The target, an HTH gntR-type domain-containing protein from Actinomycetes: MEFNPTRPKWAQIAEDIRRRIESGEYPPNHLISEVKMEQEYNVARNTVRKVTAALRKDGLIVTTPGMGSFVAARET

The starting binder, an antibody Fv: VH: QVQLVQSGAEVKKPGASVKVSCKASGYTSTKSQIHWVRQAPGQGLEWMGYIYHGSGYTKYNEKFKGKATMTSDTSASTAYMELSSLRSDDTAVYYCARAGVIAGAMKYWGQGTTVTVSS VL: DIVMTQSPSTLSASVGDRVTITCKASQSVKNKLAWYQQKPGKAPKLLISDSDKLQSGVPSRFSGSGSGTEFTLTISSLQPDDFATYFCQQYRYSPYTFGQGTKLEIK

Predicted complex (target, then binder):
């Protein structure tokens, strides 16, 4: 992924993950792995945590302690 | 019971701007998308974009970037859409509609706001 | 942009008829497709989500099918309340485009 240097990397990654969720590339209950995000996007852990915090704030992912973060089940 | 109530009809001159409001009731979650859809007289439906109430994240149809600005006030459960530099071909009914937390079908619709742009 | 093409544009039918309306996408939208009904002066009403999921409160004579690029809305036995304009919409890729509409008229 090529980053626009005028915008935060975490915001651009969050947009990419939203797109994957919306298109069905990441279906309901898909594991959102922080390690895979660090590797795929070549970013630090703090950046990945900002991504998951934003996705969680909008309800796109649900975090279960001890199990990880997963794409939310579809409403309706 | 979810309801979306939009602001009233507007008559504007070319070059003016207008801000349409969409107030949600009966559902207090900020974890849903509010979409905006345009319908010109006698025409079909045209998707303009959406906003997440909670974060304020927006996604626009490229056609409407620079024309439309979507904002939200989560404490008032109200979404807004502002149209700038109005032209006669912006005359339409503007709907707000609510989908779930993931992009999906729009289950709840506002009553529509008619914006008329005439000289 | 994904172009959604409905056919026919206008359909004349009688009460009791079985009708189908087709929606074709210019590229695959998987099952990310909805059908709406709109009557004059009213907001659209959601009938079908995810290609074939009937919404609560919608009569069972309405059904949807299809995936990928080709979708149908079927009304098994038309009622007077069903004369309206019908739109499909894809929501797989932004912009979430609508079909041009199908006007269902009484014969």

The site comprises two helical stretches of the target, around Glu15 to Ser23 and Arg56 to Asp58, plus the loop residues Gly24, Gly59, Leu60 and the tail from Ala72 to Thr76. Antibody residues are marked heavy or light and numbered sequentially along each chain; unmarked residues belong to the target.

All structures and binding effects here come from computer modelling, not measurement. Each design is made from and compared with the baseline, the best design so far.

## Design 1

Q: What do heavy G54N and light R92M do together?

A: They are predicted to weaken binding. In CDR-H2, heavy Asn54 gains a hydrogen bond to the Lys57 backbone. In CDR-L3, however, methionine cannot reproduce the hydrogen bond from light Arg92 to the Ser23 backbone, and light Tyr93 also loses contact with Ser23. These losses may outweigh the gain.

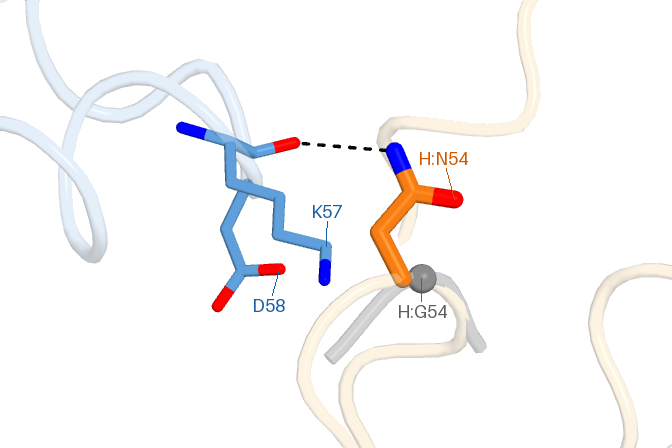
Heavy G54N beside Lys57 and Asp58, with the old side chain gray, the new one orange and target residues blue. Throughout, dashed lines are the polar contacts of just the one model drawn; some don't hold up in repeat predictions, and the text doesn't count them.

## Design 2

Q: How does heavy G100E with light Y96R fare?

A: It ranks far worse. In the baseline, heavy Gly100 grazes Glu75 and light Tyr96 hydrogen-bonds to Glu22. The variant cannot be placed reliably on the target, so repulsion between glutamates and loss of that bond are only possible explanations.

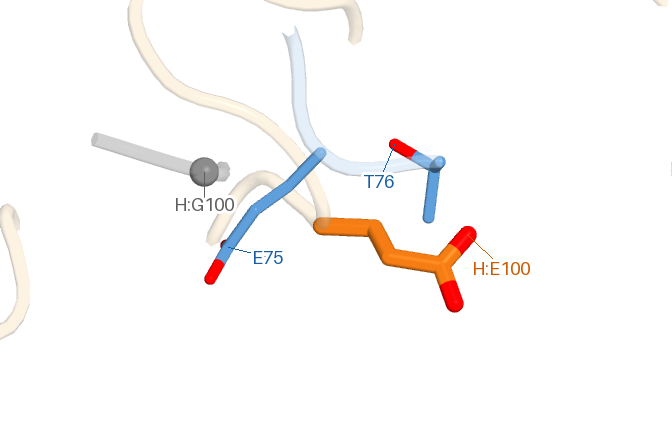
Heavy G100E near Glu75 and Thr76, overlaid on the baseline pose.

## Design 3

Q: What happens with heavy G54S alone?

A: Predicted affinity increases, and this becomes the baseline. Glycine only brushes Lys57 and Asp58, whereas serine offers a small hydroxyl that hydrogen-bonds to Asp58. Elsewhere, heavy Arg98 gains a salt bridge with Glu75, and heavy Val101 meets Leu60.

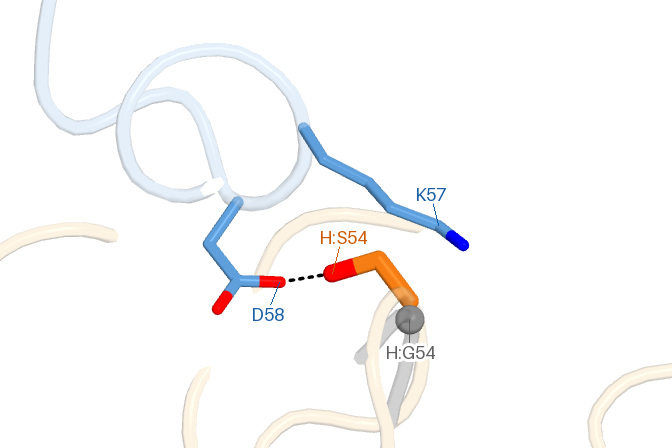
Heavy G54S beside Lys57 and Asp58.

## Design 4

Q: What follows from combining heavy K31R and heavy A103L?

A: The pair is predicted to impair binding. Heavy Arg31 lies against Asp58 and Gly59 just as lysine does. In CDR-H3, heavy Leu103 extends alanine's contact with Glu22 to Ile21 and Leu60. Meanwhile, heavy Val101 trades Gly59 and Leu60 for Glu75, and heavy Arg98 loses its salt bridge. This rearrangement may be costly, but neither substitution can be singled out.

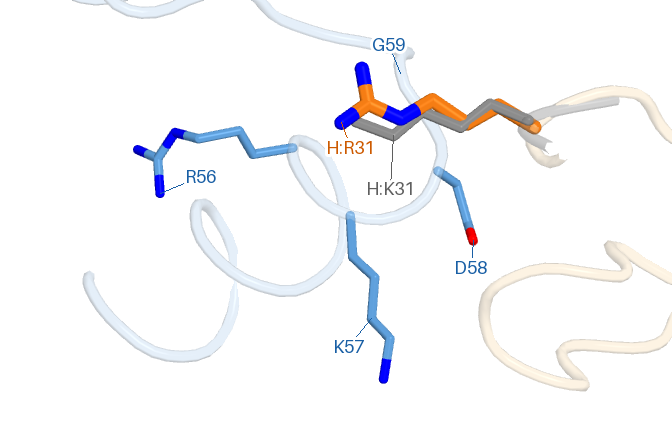
Heavy K31R with Arg56, Lys57, Asp58 and Gly59.

## Design 5

Q: What is the effect of heavy Y57R plus light Y96T?

A: Predicted affinity decreases sharply. Heavy Tyr57 ordinarily rests against Glu15 and Arg18, while light Tyr96 bonds to Glu22. Arginine might repel Arg18, and threonine may be too short to reach Glu22, but no dependable bound structure emerges to check either idea.

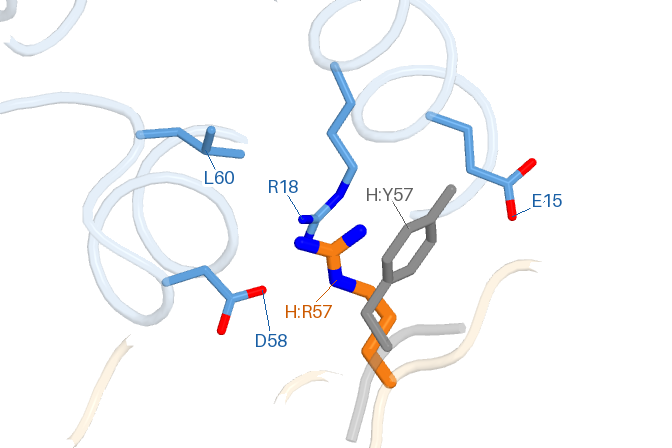
Heavy Y57R overlaid on the baseline pose, with Glu15, Arg18, Asp58 and Leu60.

## Design 6

Q: Where does heavy Y57D with light K30T rank?

A: It ranks far worse, and its placement is too uncertain to show why. Light Lys30 only skims Ser23 and Gly24 in the baseline, so suspicion falls on exchanging the heavy Tyr57 ring for a negative charge near Glu15.

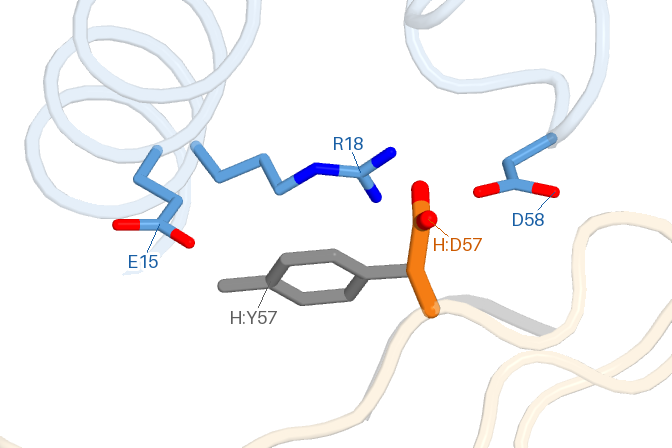
Heavy Y57D overlaid on the baseline pose, with Glu15, Arg18 and Asp58.

## Design 7

Q: What do heavy S32R and heavy H53R change?

A: They are predicted to strengthen binding, and both enter the baseline. Neither original residue holds a steady contact. Heavy Arg32, long and positively charged, now forms a salt bridge from CDR-H1 to Glu75, while heavy Arg53 finds no lasting partner. The bridge is the likelier cause, although the substitutions arrive together.

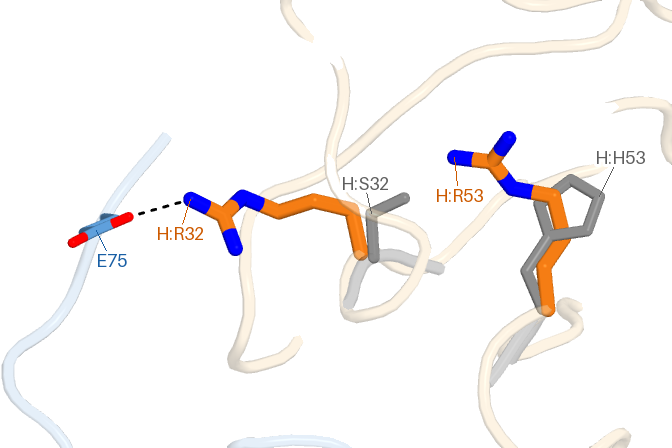
Heavy S32R and heavy H53R, shown with Glu75.

## Design 8

Q: How does the interface respond to light D50S and light R92N?

A: Binding is predicted to weaken greatly. Serine gives up the salt bridge from light Asp50 to Arg74, which may leave the nearby positive charge of light Lys32 less well balanced. Light Asn92 hardly reaches Ser23, against which arginine packs, and light Tyr93 loses its contact there too.

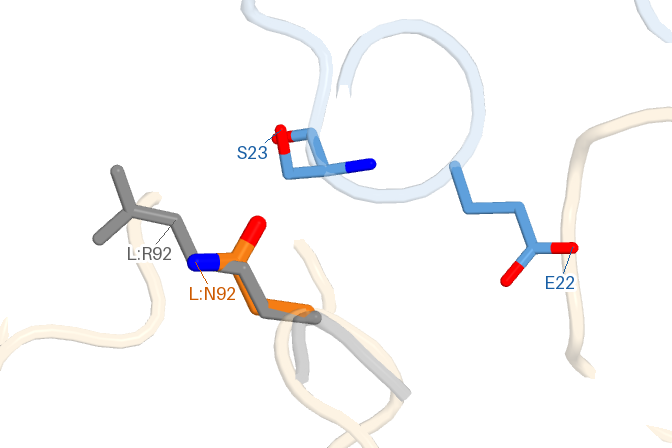
Light R92N beside Glu22 and Ser23.

## Design 9

Q: What about light R92S with light Y96G?

A: Predicted affinity decreases steeply. Glycine has no side chain to replace the hydrogen bond from light Tyr96 to Glu22, and light positions 92 and 93 no longer sit firmly on Ser23. Shrinking both residues appears to loosen the hold of CDR-L3 on this helix.

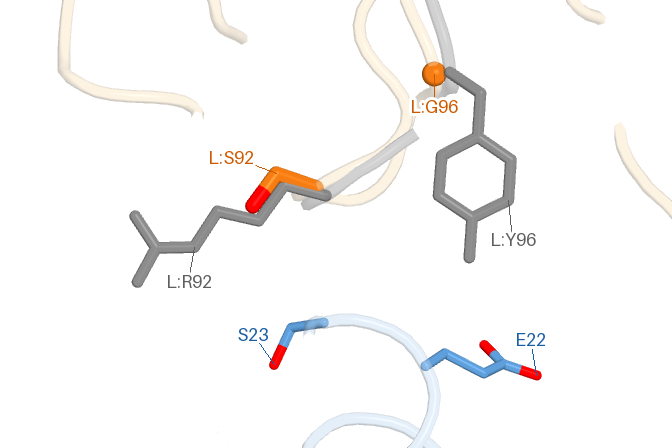
Light R92S and light Y96G beside Glu22 and Ser23.

## Design 10

Q: How does heavy R32Y with light R92S compare with the baseline?

A: It ranks worse. Neutral heavy Tyr32 loses arginine's salt bridge to Glu75, and light Ser92 keeps only faint contact with Glu22 and Ser23. New packing between heavy Tyr52 and Leu60 apparently does not compensate.

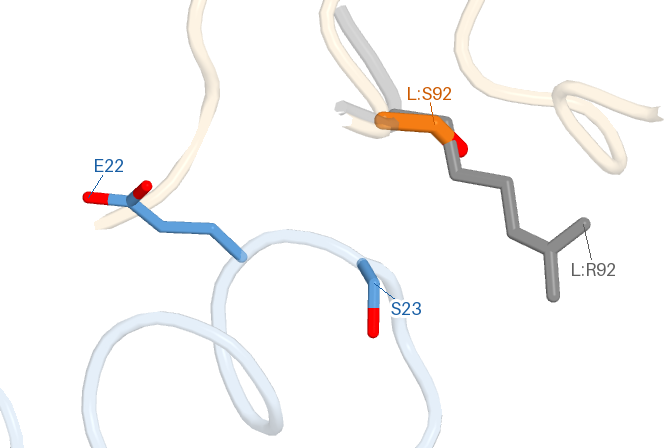
Light R92S beside Glu22 and Ser23.

## Design 11

Q: What results from heavy A103L with light Q55A?

A: The pair is predicted to improve binding and joins the baseline. Light position 55 has no steady contact before or after. Heavy Leu103 keeps alanine's contact with Glu22 and adds Ile21 and Leu60, natural partners for a hydrophobic side chain.

Contacts with the tail shift too. Heavy Arg32 exchanges its salt bridge for a hydrogen bond to the Thr76 backbone, heavy Val101 meets Thr76, and the heavy Ile102 backbone bonds to Arg74. Since Design 4 also contains heavy A103L, the accompanying substitution or the changed baseline probably matters.

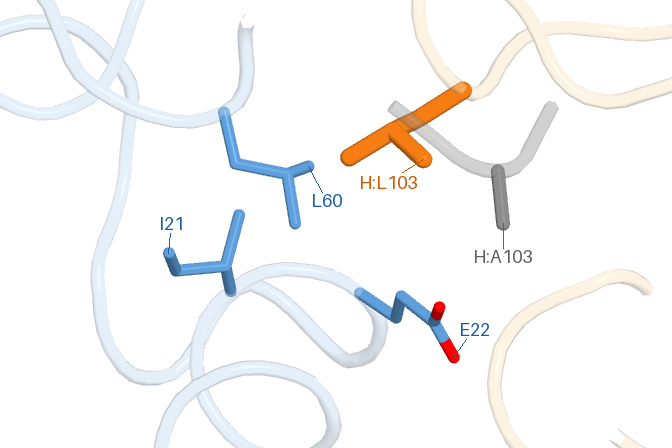
Heavy A103L among Ile21, Glu22 and Leu60.

## Design 12

Q: What does heavy R32Y do by itself?

A: It is predicted to impair binding severely. Tyrosine finds no stable contact to replace arginine's bond to Thr76. Heavy Val101 also leaves Thr76, and heavy Ile102 loses its bond to Arg74. New packing appears at Ile21, Gly59 and Leu60, but arginine's help in securing the tail seems to matter more.

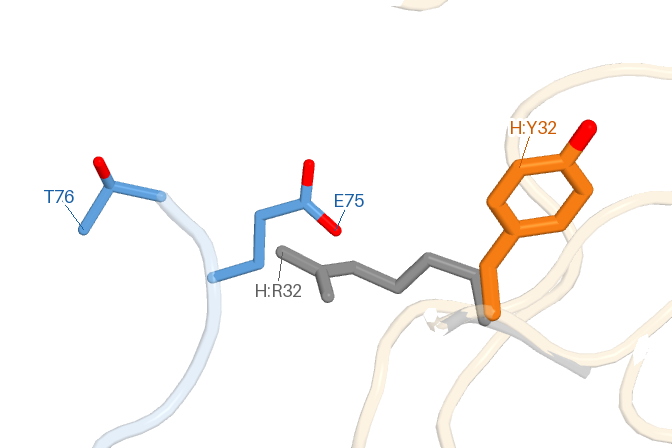
Heavy R32Y near Glu75 and Thr76.

## Design 13

Q: What if heavy R32Y comes with heavy S54Q?

A: The design ranks far worse. The bond to Thr76 disappears again, and heavy Gln54 lies against Lys57 in place of serine's hydrogen bond to Asp58. Glutamine is polar but perhaps too long for that geometry. A new bond from heavy Lys31 to the Arg56 backbone does not rescue the pair.

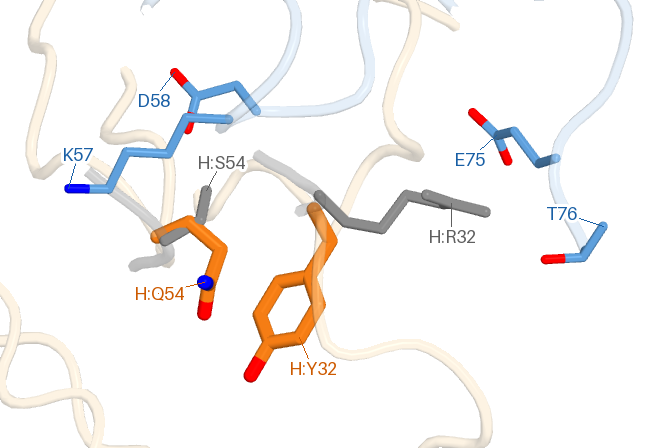
Heavy S54Q and heavy R32Y with Lys57, Asp58, Glu75 and Thr76.

## Design 14

Q: How do heavy S54G and light K32L play out?

A: Predicted affinity decreases by a wide margin. Light Leu32 removes a positive charge near Arg74 and contacts Ser23, which looks chemically favorable. Yet heavy Gly54 lacks serine's bond to Asp58, and heavy Arg32 and heavy Val101 both release Thr76. Either substitution could contribute to the decline.

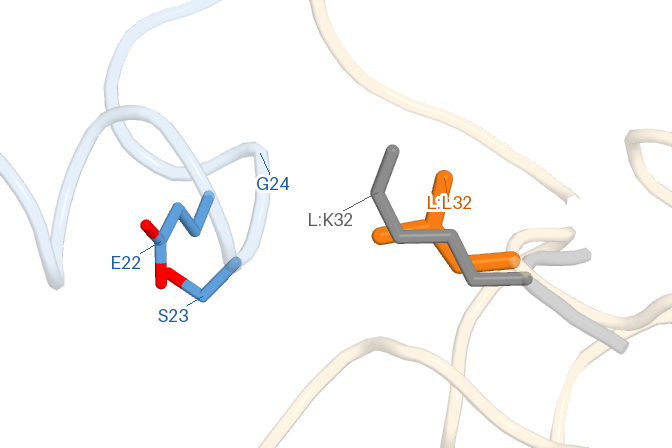
Light K32L beside Glu22, Ser23 and Gly24.

## Design 15

Q: What is the effect of heavy S54R alone?

A: It is predicted to weaken binding greatly. Arginine might be expected to pair with Asp58, but it settles against the like-charged Lys57, and serine's hydrogen bond is lost. Heavy Lys31 and heavy Ser55 lose contact with Lys57, and the salt bridge from heavy Lys59 to Glu22 breaks. Fit seems to count for more here than a charge complementary to Asp58.

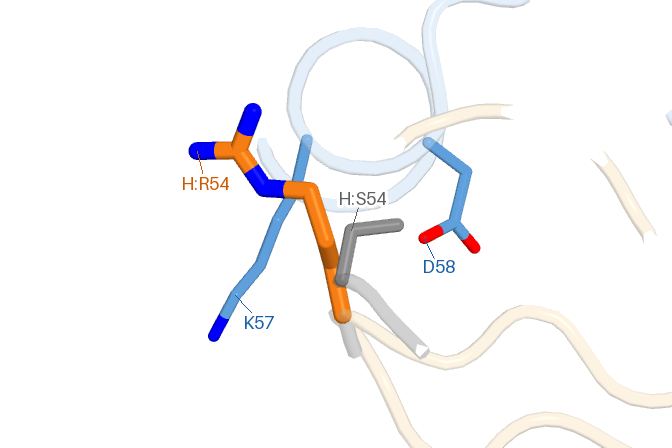
Heavy S54R beside Lys57 and Asp58.

## What this target wants

The best overall is Design 11: VH: QVQLVQSGAEVKKPGASVKVSCKASGYTSTKRQIHWVRQAPGQGLEWMGYIYRSSGYTKYNEKFKGKATMTSDTSASTAYMELSSLRSDDTAVYYCARAGVILGAMKYWGQGTTVTVSS VL: DIVMTQSPSTLSASVGDRVTITCKASQSVKNKLAWYQQKPGKAPKLLISDSDKLASGVPSRFSGSGSGTEFTLTISSLQPDDFATYFCQQYRYSPYTFGQGTKLEIK

It carries heavy S32R, H53R, G54S and A103L, plus light Q55A. It ranks far better than the start, and its interface is modelled with confidence.

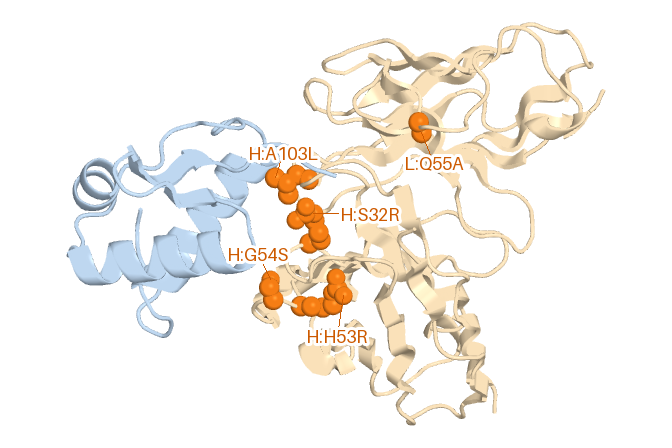
The final complex, with the target pale blue, the binder pale orange and side chains that differ from the start as orange spheres.

The predictions most clearly favor two residues, each tested by single substitutions. At heavy 54, a small serine bonding to Asp58 outranks both glycine and arginine. At heavy 32, an arginine reaching the tail at Glu75 or Thr76 far outranks tyrosine.

Paired substitutions give more tentative support to an aromatic ring at heavy 57 against Glu15 and Arg18, an acid at light 50 opposite Arg74, arginine at light 92 on Ser23, and tyrosine at light 96 bonding to Glu22. Heavy Gln33, heavy Tyr50 and heavy Lys59 complete the polar network around Glu22, though none is varied. Hydrophobic leucine at heavy 103 fits against Ile21 and Leu60, but its value may depend on context.

The predictions argue against long side chains at heavy 54, charges at heavy 57, shortened CDR-L3 side chains, and extra packing gained at the expense of these polar contacts.